# Nanobody substitutions against a SnoaL-like domain-containing protein

The target was a SnoaL-like domain-containing protein from Mycolicibacterium smegmatis.

Target sequence: MTDTPTPRQVLQKLLDGVSAGQWGELAALYAPDTVVEHPLARDHTRMLRGRDTLAAHFDRIAATGLCLTAGAPAFHDVTDPDLVIAEFIYSASASDGRTFDVPACFIWRVEQGLITHARDYLGTLSTP

Starting nanobody, numbered sequentially: EVQLVESGGGLVQPGGSLRLSCAASGSGFIVLLSAWYRQAPGKGRELVAGINSGGRTEYADSVKGRFTISRDNAKNTLYLQMNSLRPEDTAVYYCAFDVVSKLAFSFEEYWGQGTLVTVSS

The predicted pose of the binder on its target:
């Protein structure tokens, strides 16, 4: 019997934490030497290396007042037990009241319950 | 792509005033938070003042009552009015914009090159 969460469970924990506004707790889900990609980003956040860098990134998002709520993820079957692929939609609201939906596809490697590599595809903003 | 250009720094005597400006250029983003940071020689960069998209402001305790952050959304310009300046306010001042890209929902951080403020007699 093992208490190690599966890749799907770890991804669900991330989405739950984001939806609860728990930005300061999210970095603990990642391995110390994790790599997080945002392939569509145009600045240095396209590639974030290390848990400490990621924690600082989450702290900055928290300071903006942005609220995100993840819809239920659609998980896709994969043969690699360490890999997870999920599609979902973030419902977002900015502190000025503007709202928008963000389609998402996350492709992650999770080893021993920690995210070692995340590729986060976040799509174009739209109003519902 | 966002580019930020600071201006308004200089040499001023204690008790004096300066107004810093940060002009933002570029499109395709939503500004979530705009802020001024400063870095004194040999020290880390610290938040001075911030203003979010809803207009809420916050200030470091060391500058509260003396500095005022404001913005002009029509000009995409962030301001810092610094009054009653002290020698400990000497630092390079940086503006920073935390944004989300409209083309892809990505949290992006942009920084200016910095403007030097020196307070001495």
């Amino acid at each position: 019997m093992t208490d190690t969460p599966t890749p799907r469970q770890v991804l669900q924990k991330l989405l739950d934490g984001v939806s609860a506004g728990q930005w300061g707790e999210l970095a603990a889900l990642y391995a110390p030497d994790t790599v997080v990609e945002h392939p569509l980003a145009r600045d240095h956040t396209r590639m974030l290396r290390g848990r400490d860098t990621l924690a600082a990134h989450f702290d900055r998002i928290a300071a903006t007042g942005l609220c995100l709520t993840a819809g239920a993820p659609a998980f896709h079957d994969v043969t690699d037990p360490d890999l997870v692929i999920a599609e979902f939609i973030y419902s977002a609201s900015a502190s000025d009241g503007r709202t928008f939906d963000v389609p998402a596809c996350f492709i992650w490697r999770v080893e021993q319950g920690l995210i070692t590599h995340a590729r986060d595809y976040l799509g174009t903003l739209s109003t519902p | 792509e966002v580019q930020l250009v600071e201006s308004g720094g200089g040499l001023v005597q204690p008790g004096g005033s300066l107004r810093l400006s940060c002009a933002a250029s570029g499109s395709g983003f939503i500004v979530l938070l705009s802020a001024w940071y400063r870095q004194a020689p040999g020290k880390g960069r610290e938040l001075v003042a911030g203003i979010n998209s809803g207009g809420r402001t916050e200030y470091a305790d060391s500058v509260k009552g003396r500095f005022t952050i404001s913005r002009d959304n029509a000009k995409n310009t962030l301001y810092l009015q610094m009054n009653s300046l002290r020698p400990e306010d000497t630092a390079v001042y940086y503006c920073a914009f935390d944004v989300v890209s409209k083309l892809a929902f990505s949290f992006e951080e942009y920084w200016g090159q910095g403007t030097l403020v020196t307070v001495s007699s």

All structures and binding outcomes here were computed, not measured.

## CDR2 and the CDR3 loop

The first variant combined Gly54 to Phe in CDR2 with Phe105 to Tyr in CDR3. It ranked far lower than the starting design and had no reliable binding pose. Gly54 had made a backbone hydrogen bond to target Ser95, while Phe105 lay among target Leu66, Leu68, Phe100, Val102, Leu122 and Leu125. A ring at 54 or a hydroxyl in that hydrophobic pocket could each have been responsible.

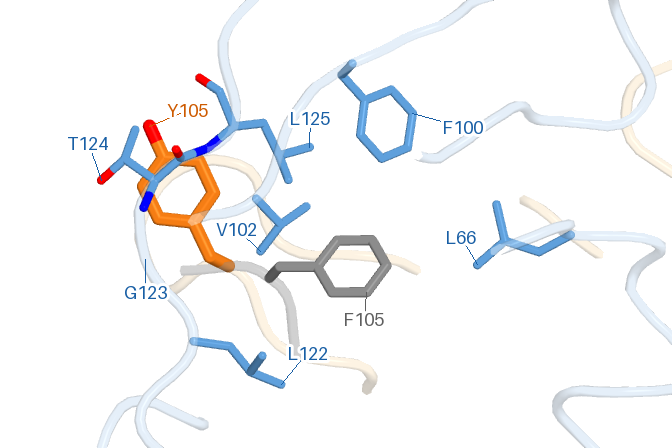
Phe105 to Tyr overlaid on the earlier pose near target Leu66, Phe100 and Val102, with the old side chain gray, the new one orange and target residues blue. Dashes in these pictures mark polar contacts in a single prediction; only those that persist from model to model count as bonds in the text.

With Ser106 to Asn and Phe107 to Leu, predicted binding was stronger, and this variant became the parent sequence. Asn106 kept the contact with target Ala41. Leu107 still met target Ile61 but touched Thr64 instead of Leu66, and binder Glu109 gained a hydrogen bond to target His44, although some contacts elsewhere were lost. The smaller leucine may have fitted the helix better, but neither substitution was tested alone.

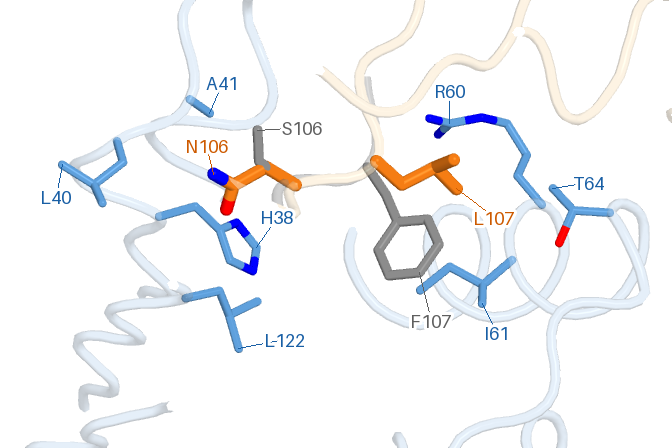
Ser106 to Asn and Phe107 to Leu beside target Ala41, Ile61 and Thr64.

Asp98 to Glu with Phe105 to Trp was expected to hurt greatly, and the model could not place the nanobody confidently. Asp98 had formed a salt bridge with target Arg60. Glutamate's extra length might have misaligned that pair, or tryptophan might have overfilled the pocket.

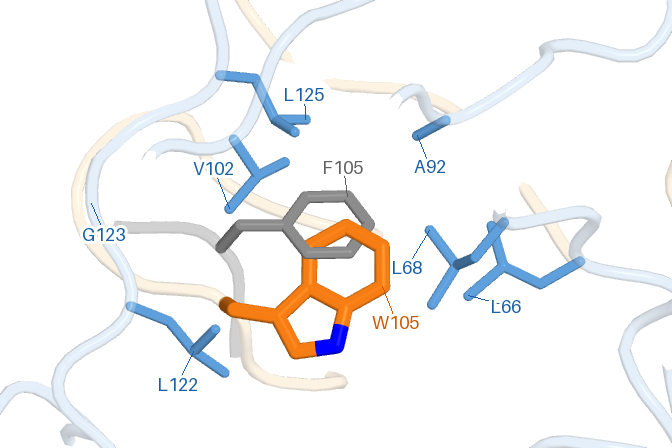
Phe105 to Trp among target Leu66, Leu68 and Val102.

Predicted affinity was much lower for Ser53 to Val with Glu108 to Thr, which also left the pose uncertain. Ser53 had hydrogen-bonded to target Ser95, and Glu108 to the backbone of target Arg42. Threonine removed a negative charge near target Asp43, but any benefit was apparently outweighed by its shorter reach or by the branched valine.

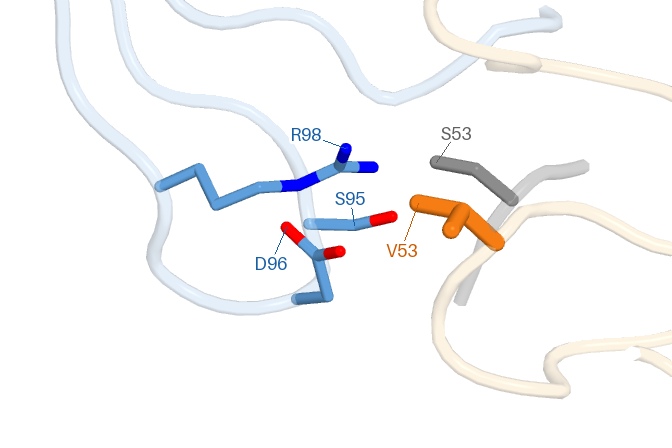
Ser53 to Val near target Ser95 and Asp96.

## The helix end around target Thr64

Leu33 to Tyr in CDR1 and Asn52 to Arg in CDR2 were together predicted to boost binding, and both entered the parent sequence. Tyr33 touched target Ala63 and Thr64, as leucine had. Asn52 had met only target Thr64, whereas arginine also reached Gly65 and Ser95 and hydrogen-bonded to the Ala63 backbone. Arginine suits the exposed carbonyls at the end of a helix, a plausible explanation, though tyrosine may have contributed too.

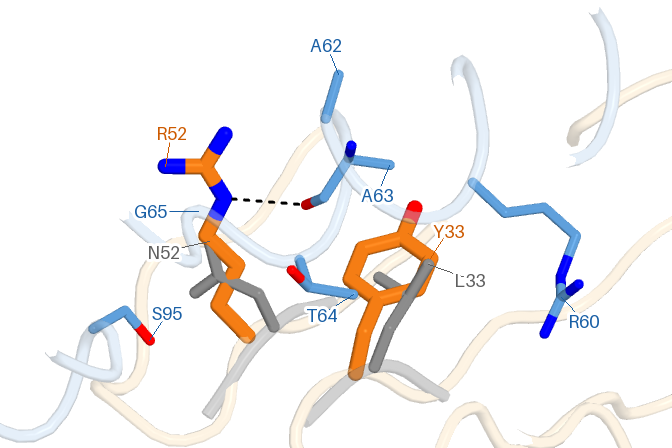
Leu33 to Tyr and Asn52 to Arg around target Ala63, Thr64 and Gly65.

## The target's C-terminal tail

Lys102 to Ile ranked lower than the parent sequence. Lysine had only grazed target Thr124 and Leu125, while isoleucine rested against target Val102 and Thr124. The pose shifted: binder Tyr33 lost target Ala63 and Thr64, and binder Arg71 came near the like-charged target Arg98. The new hydrophobic contact seemed to come at the expense of the fit elsewhere.

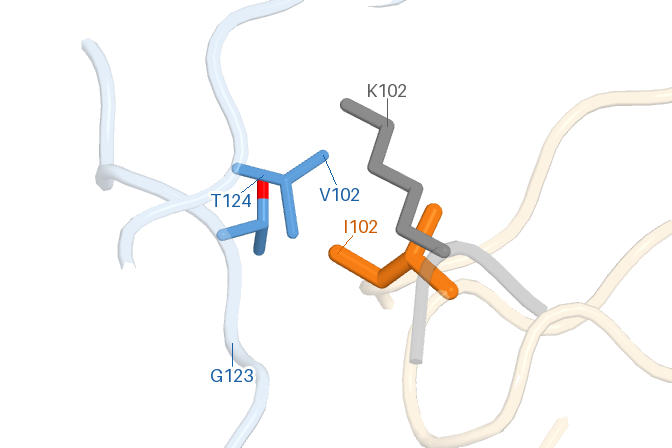
Lys102 to Ile near target Val102 and Thr124, with the old binder overlaid on the new pose.

Pairing Ser101 to Gly with Lys102 to Ile was predicted to diminish binding sharply. Ser101 had brushed target Leu125, and glycine made no consistent contact. Ile102 again met target Val102 and Thr124, now with the nanobody in a different pose. A looser loop may have let isoleucine draw it further out of place.

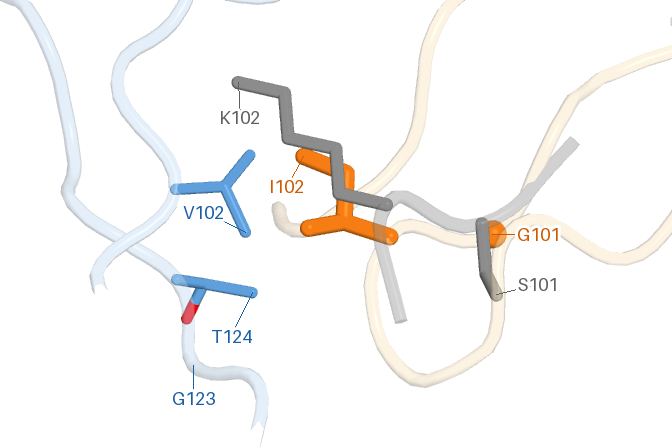
Ser101 to Gly and Lys102 to Ile near target Val102 and Thr124, with the old binder overlaid on the new pose.

For Ile30 to Thr with Lys102 to Tyr, predicted binding was far weaker. Position 30 in CDR1 traded a hydrophobic contact with target Phe100 for a hydrogen bond to target Arg98, and Tyr102 scarcely reached target Thr124. Uncovering the phenylalanine may have been costly, but so may losing the lysine.

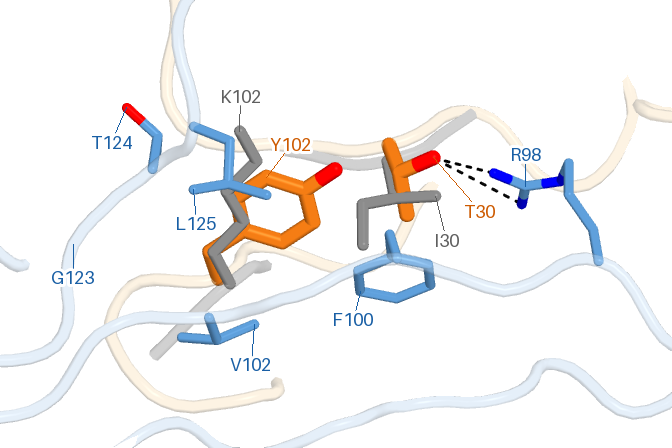
Ile30 to Thr and Lys102 to Tyr near target Arg98, Phe100 and Thr124, with the old binder overlaid on the new pose.

## The target loops around Ala41 and Ser95

Asn106 to Arg ranked far lower, with no dependable pose. Asparagine had sat against target His38 and Ala41. Since serine had also fitted here, arginine was probably too long, or its charge unwelcome near target Arg42.

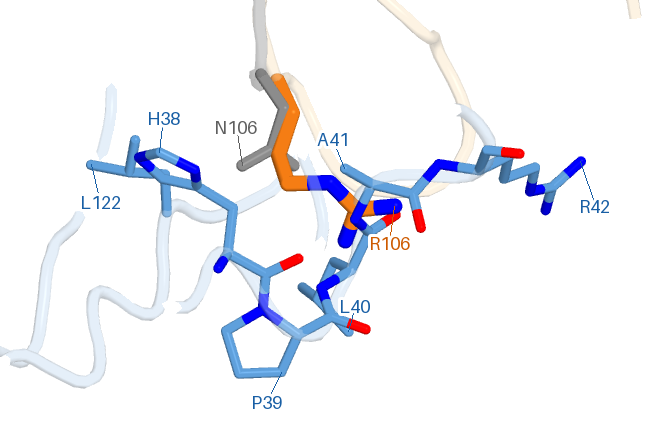
Asn106 to Arg overlaid on the earlier pose near target His38, Ala41 and Arg42.

Ser53 to Ala left predicted affinity about the same and was not carried forward. Serine had hydrogen-bonded to target Ser95 and Asp96. Alanine bonded to Ser95 through its backbone and still touched Asp96, so the hydroxyl appeared dispensable. Its loss was therefore unlikely to explain the earlier Val53 and Thr108 result.

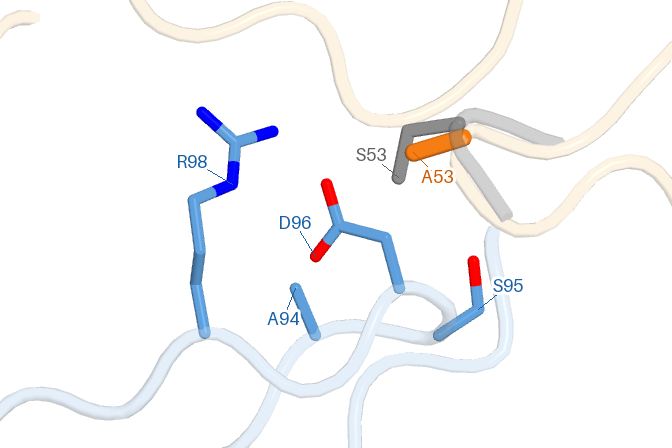
Ser53 to Ala beside target Ser95 and Asp96.

## The hydrophobic surface and its rim

Lys102 to His with Leu107 to Gln was expected to hurt considerably and yielded no trustworthy pose. Lys102 had little direct contact to lose, but Leu107 had lain against target Arg60, Ile61 and Thr64. A polar amide may have suited that surface poorly, although histidine's share could not be separated.

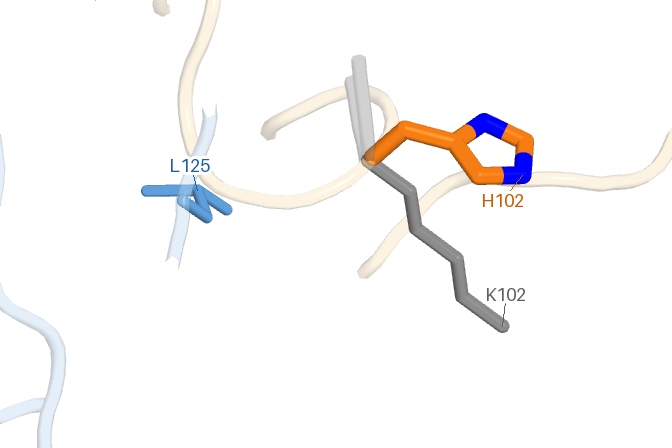
Lys102 to His overlaid on the earlier pose near target Leu125.

The variant carrying Tyr33 to His and Phe105 to Trp ranked much lower, and its placement was uncertain. Histidine offered a smaller, more polar ring to target Ala63 and Thr64. This was another large predicted loss involving Trp105, consistent with a crowded pocket, but again with a second substitution present.

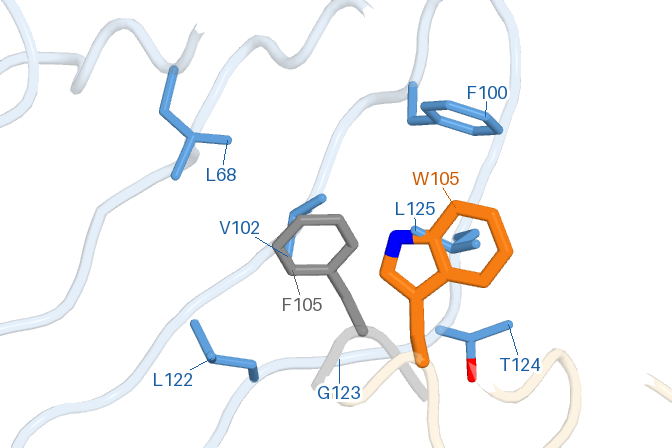
Phe105 to Trp overlaid on the earlier pose near target Phe100, Val102 and Leu122.

Combining Leu32 to Ile with Lys102 to Asp gave far lower predicted affinity and no settled pose. Leu32 in CDR1 had contacted target Thr64 and Leu66. Isoleucine moved the side-chain branch and aspartate reversed the charge beside the target's tail, and either could have disturbed the fit.

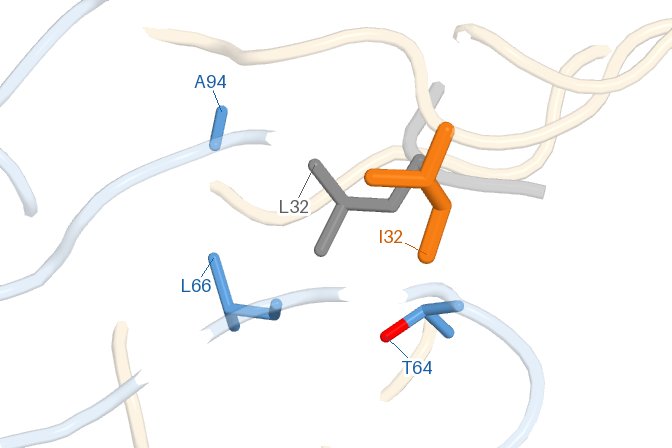
Leu32 to Ile near target Thr64 and Leu66.

Leu32 to Asn alone was predicted to diminish binding greatly, again without a reliable pose. Asparagine is close to leucine in size but polar, which suggested that target Thr64 and Leu66 needed a hydrophobic partner.

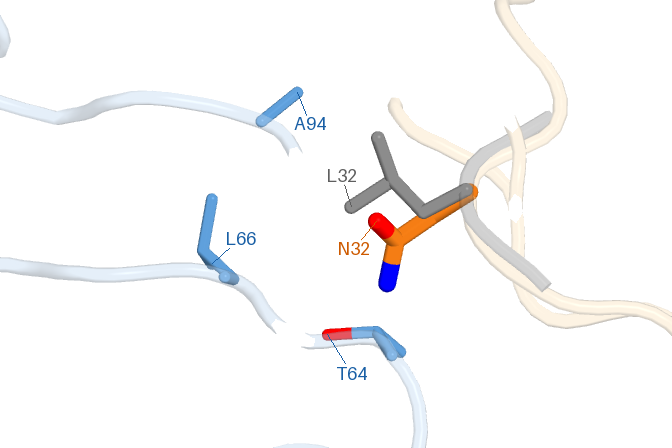
Leu32 to Asn overlaid on the earlier pose near target Thr64 and Leu66.

## The CDR3 backbone near target Arg42

Ser101 to Gly, with Lys102 retained, ranked higher and became the parent sequence. Glycine lightly touched target Arg42 and Thr124 instead of Leu125. Binder Ser27 gained a backbone hydrogen bond to target Arg42, and binder Phe105 one to target Leu122, while binder Glu109 lost some contact with target His44. Added flexibility may have let the loop settle, a predicted benefit that was absent alongside Ile102.

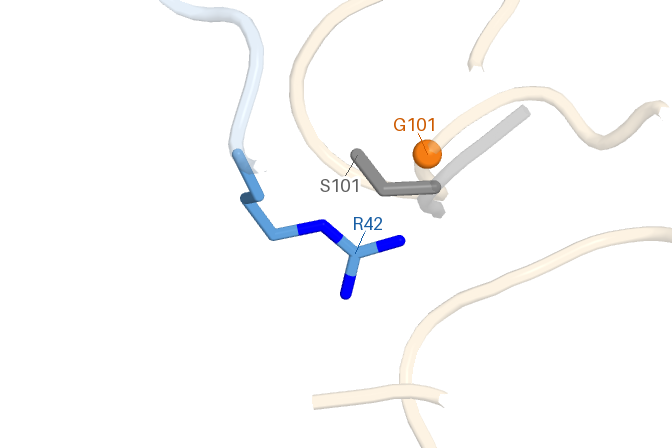
Ser101 to Gly near target Arg42.

## What the predictions favor

The best design carried Leu33 to Tyr, Asn52 to Arg, Ser101 to Gly, Ser106 to Asn and Phe107 to Leu. Its predicted binding was far stronger than that of the starting design, with moderate confidence in the interface.

Final sequence: EVQLVESGGGLVQPGGSLRLSCAASGSGFIVLYSAWYRQAPGKGRELVAGIRSGGRTEYADSVKGRFTISRDNAKNTLYLQMNSLRPEDTAVYYCAFDVVGKLAFNLEEYWGQGTLVTVSS

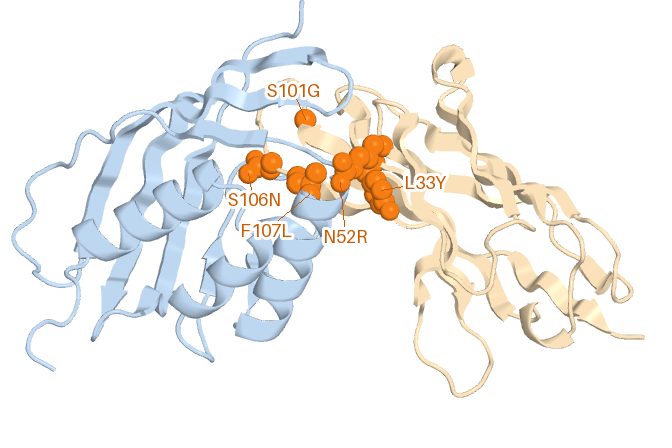
The final complex, with the target pale blue, the binder pale orange and substituted side chains as orange spheres.

The predictions favored a hydrophobic center: binder Phe105 in the pocket around target Leu66, Phe100 and Val102, supported by Ile30, Leu32 and Leu107. Around it, binder Asp98 and Glu109 formed salt bridges with target Arg60, and Glu108 with target Arg42. At the target's helix end, the favored binder pair was Tyr33 and Arg52. The nanobody also did best with a small residue at 53, a compact polar one at 106, and glycine at 101 next to lysine at 102.

The clearest things to avoid, from single substitutions, were polar Asn32, long and charged Arg106, and hydrophobic Ile102. Every variant that replaced Lys102 ranked lower, though its sparse contacts did not explain why. Larger rings at 105 and polar residues at 30 or 107 also appeared unfavorable, but were only tested in pairs.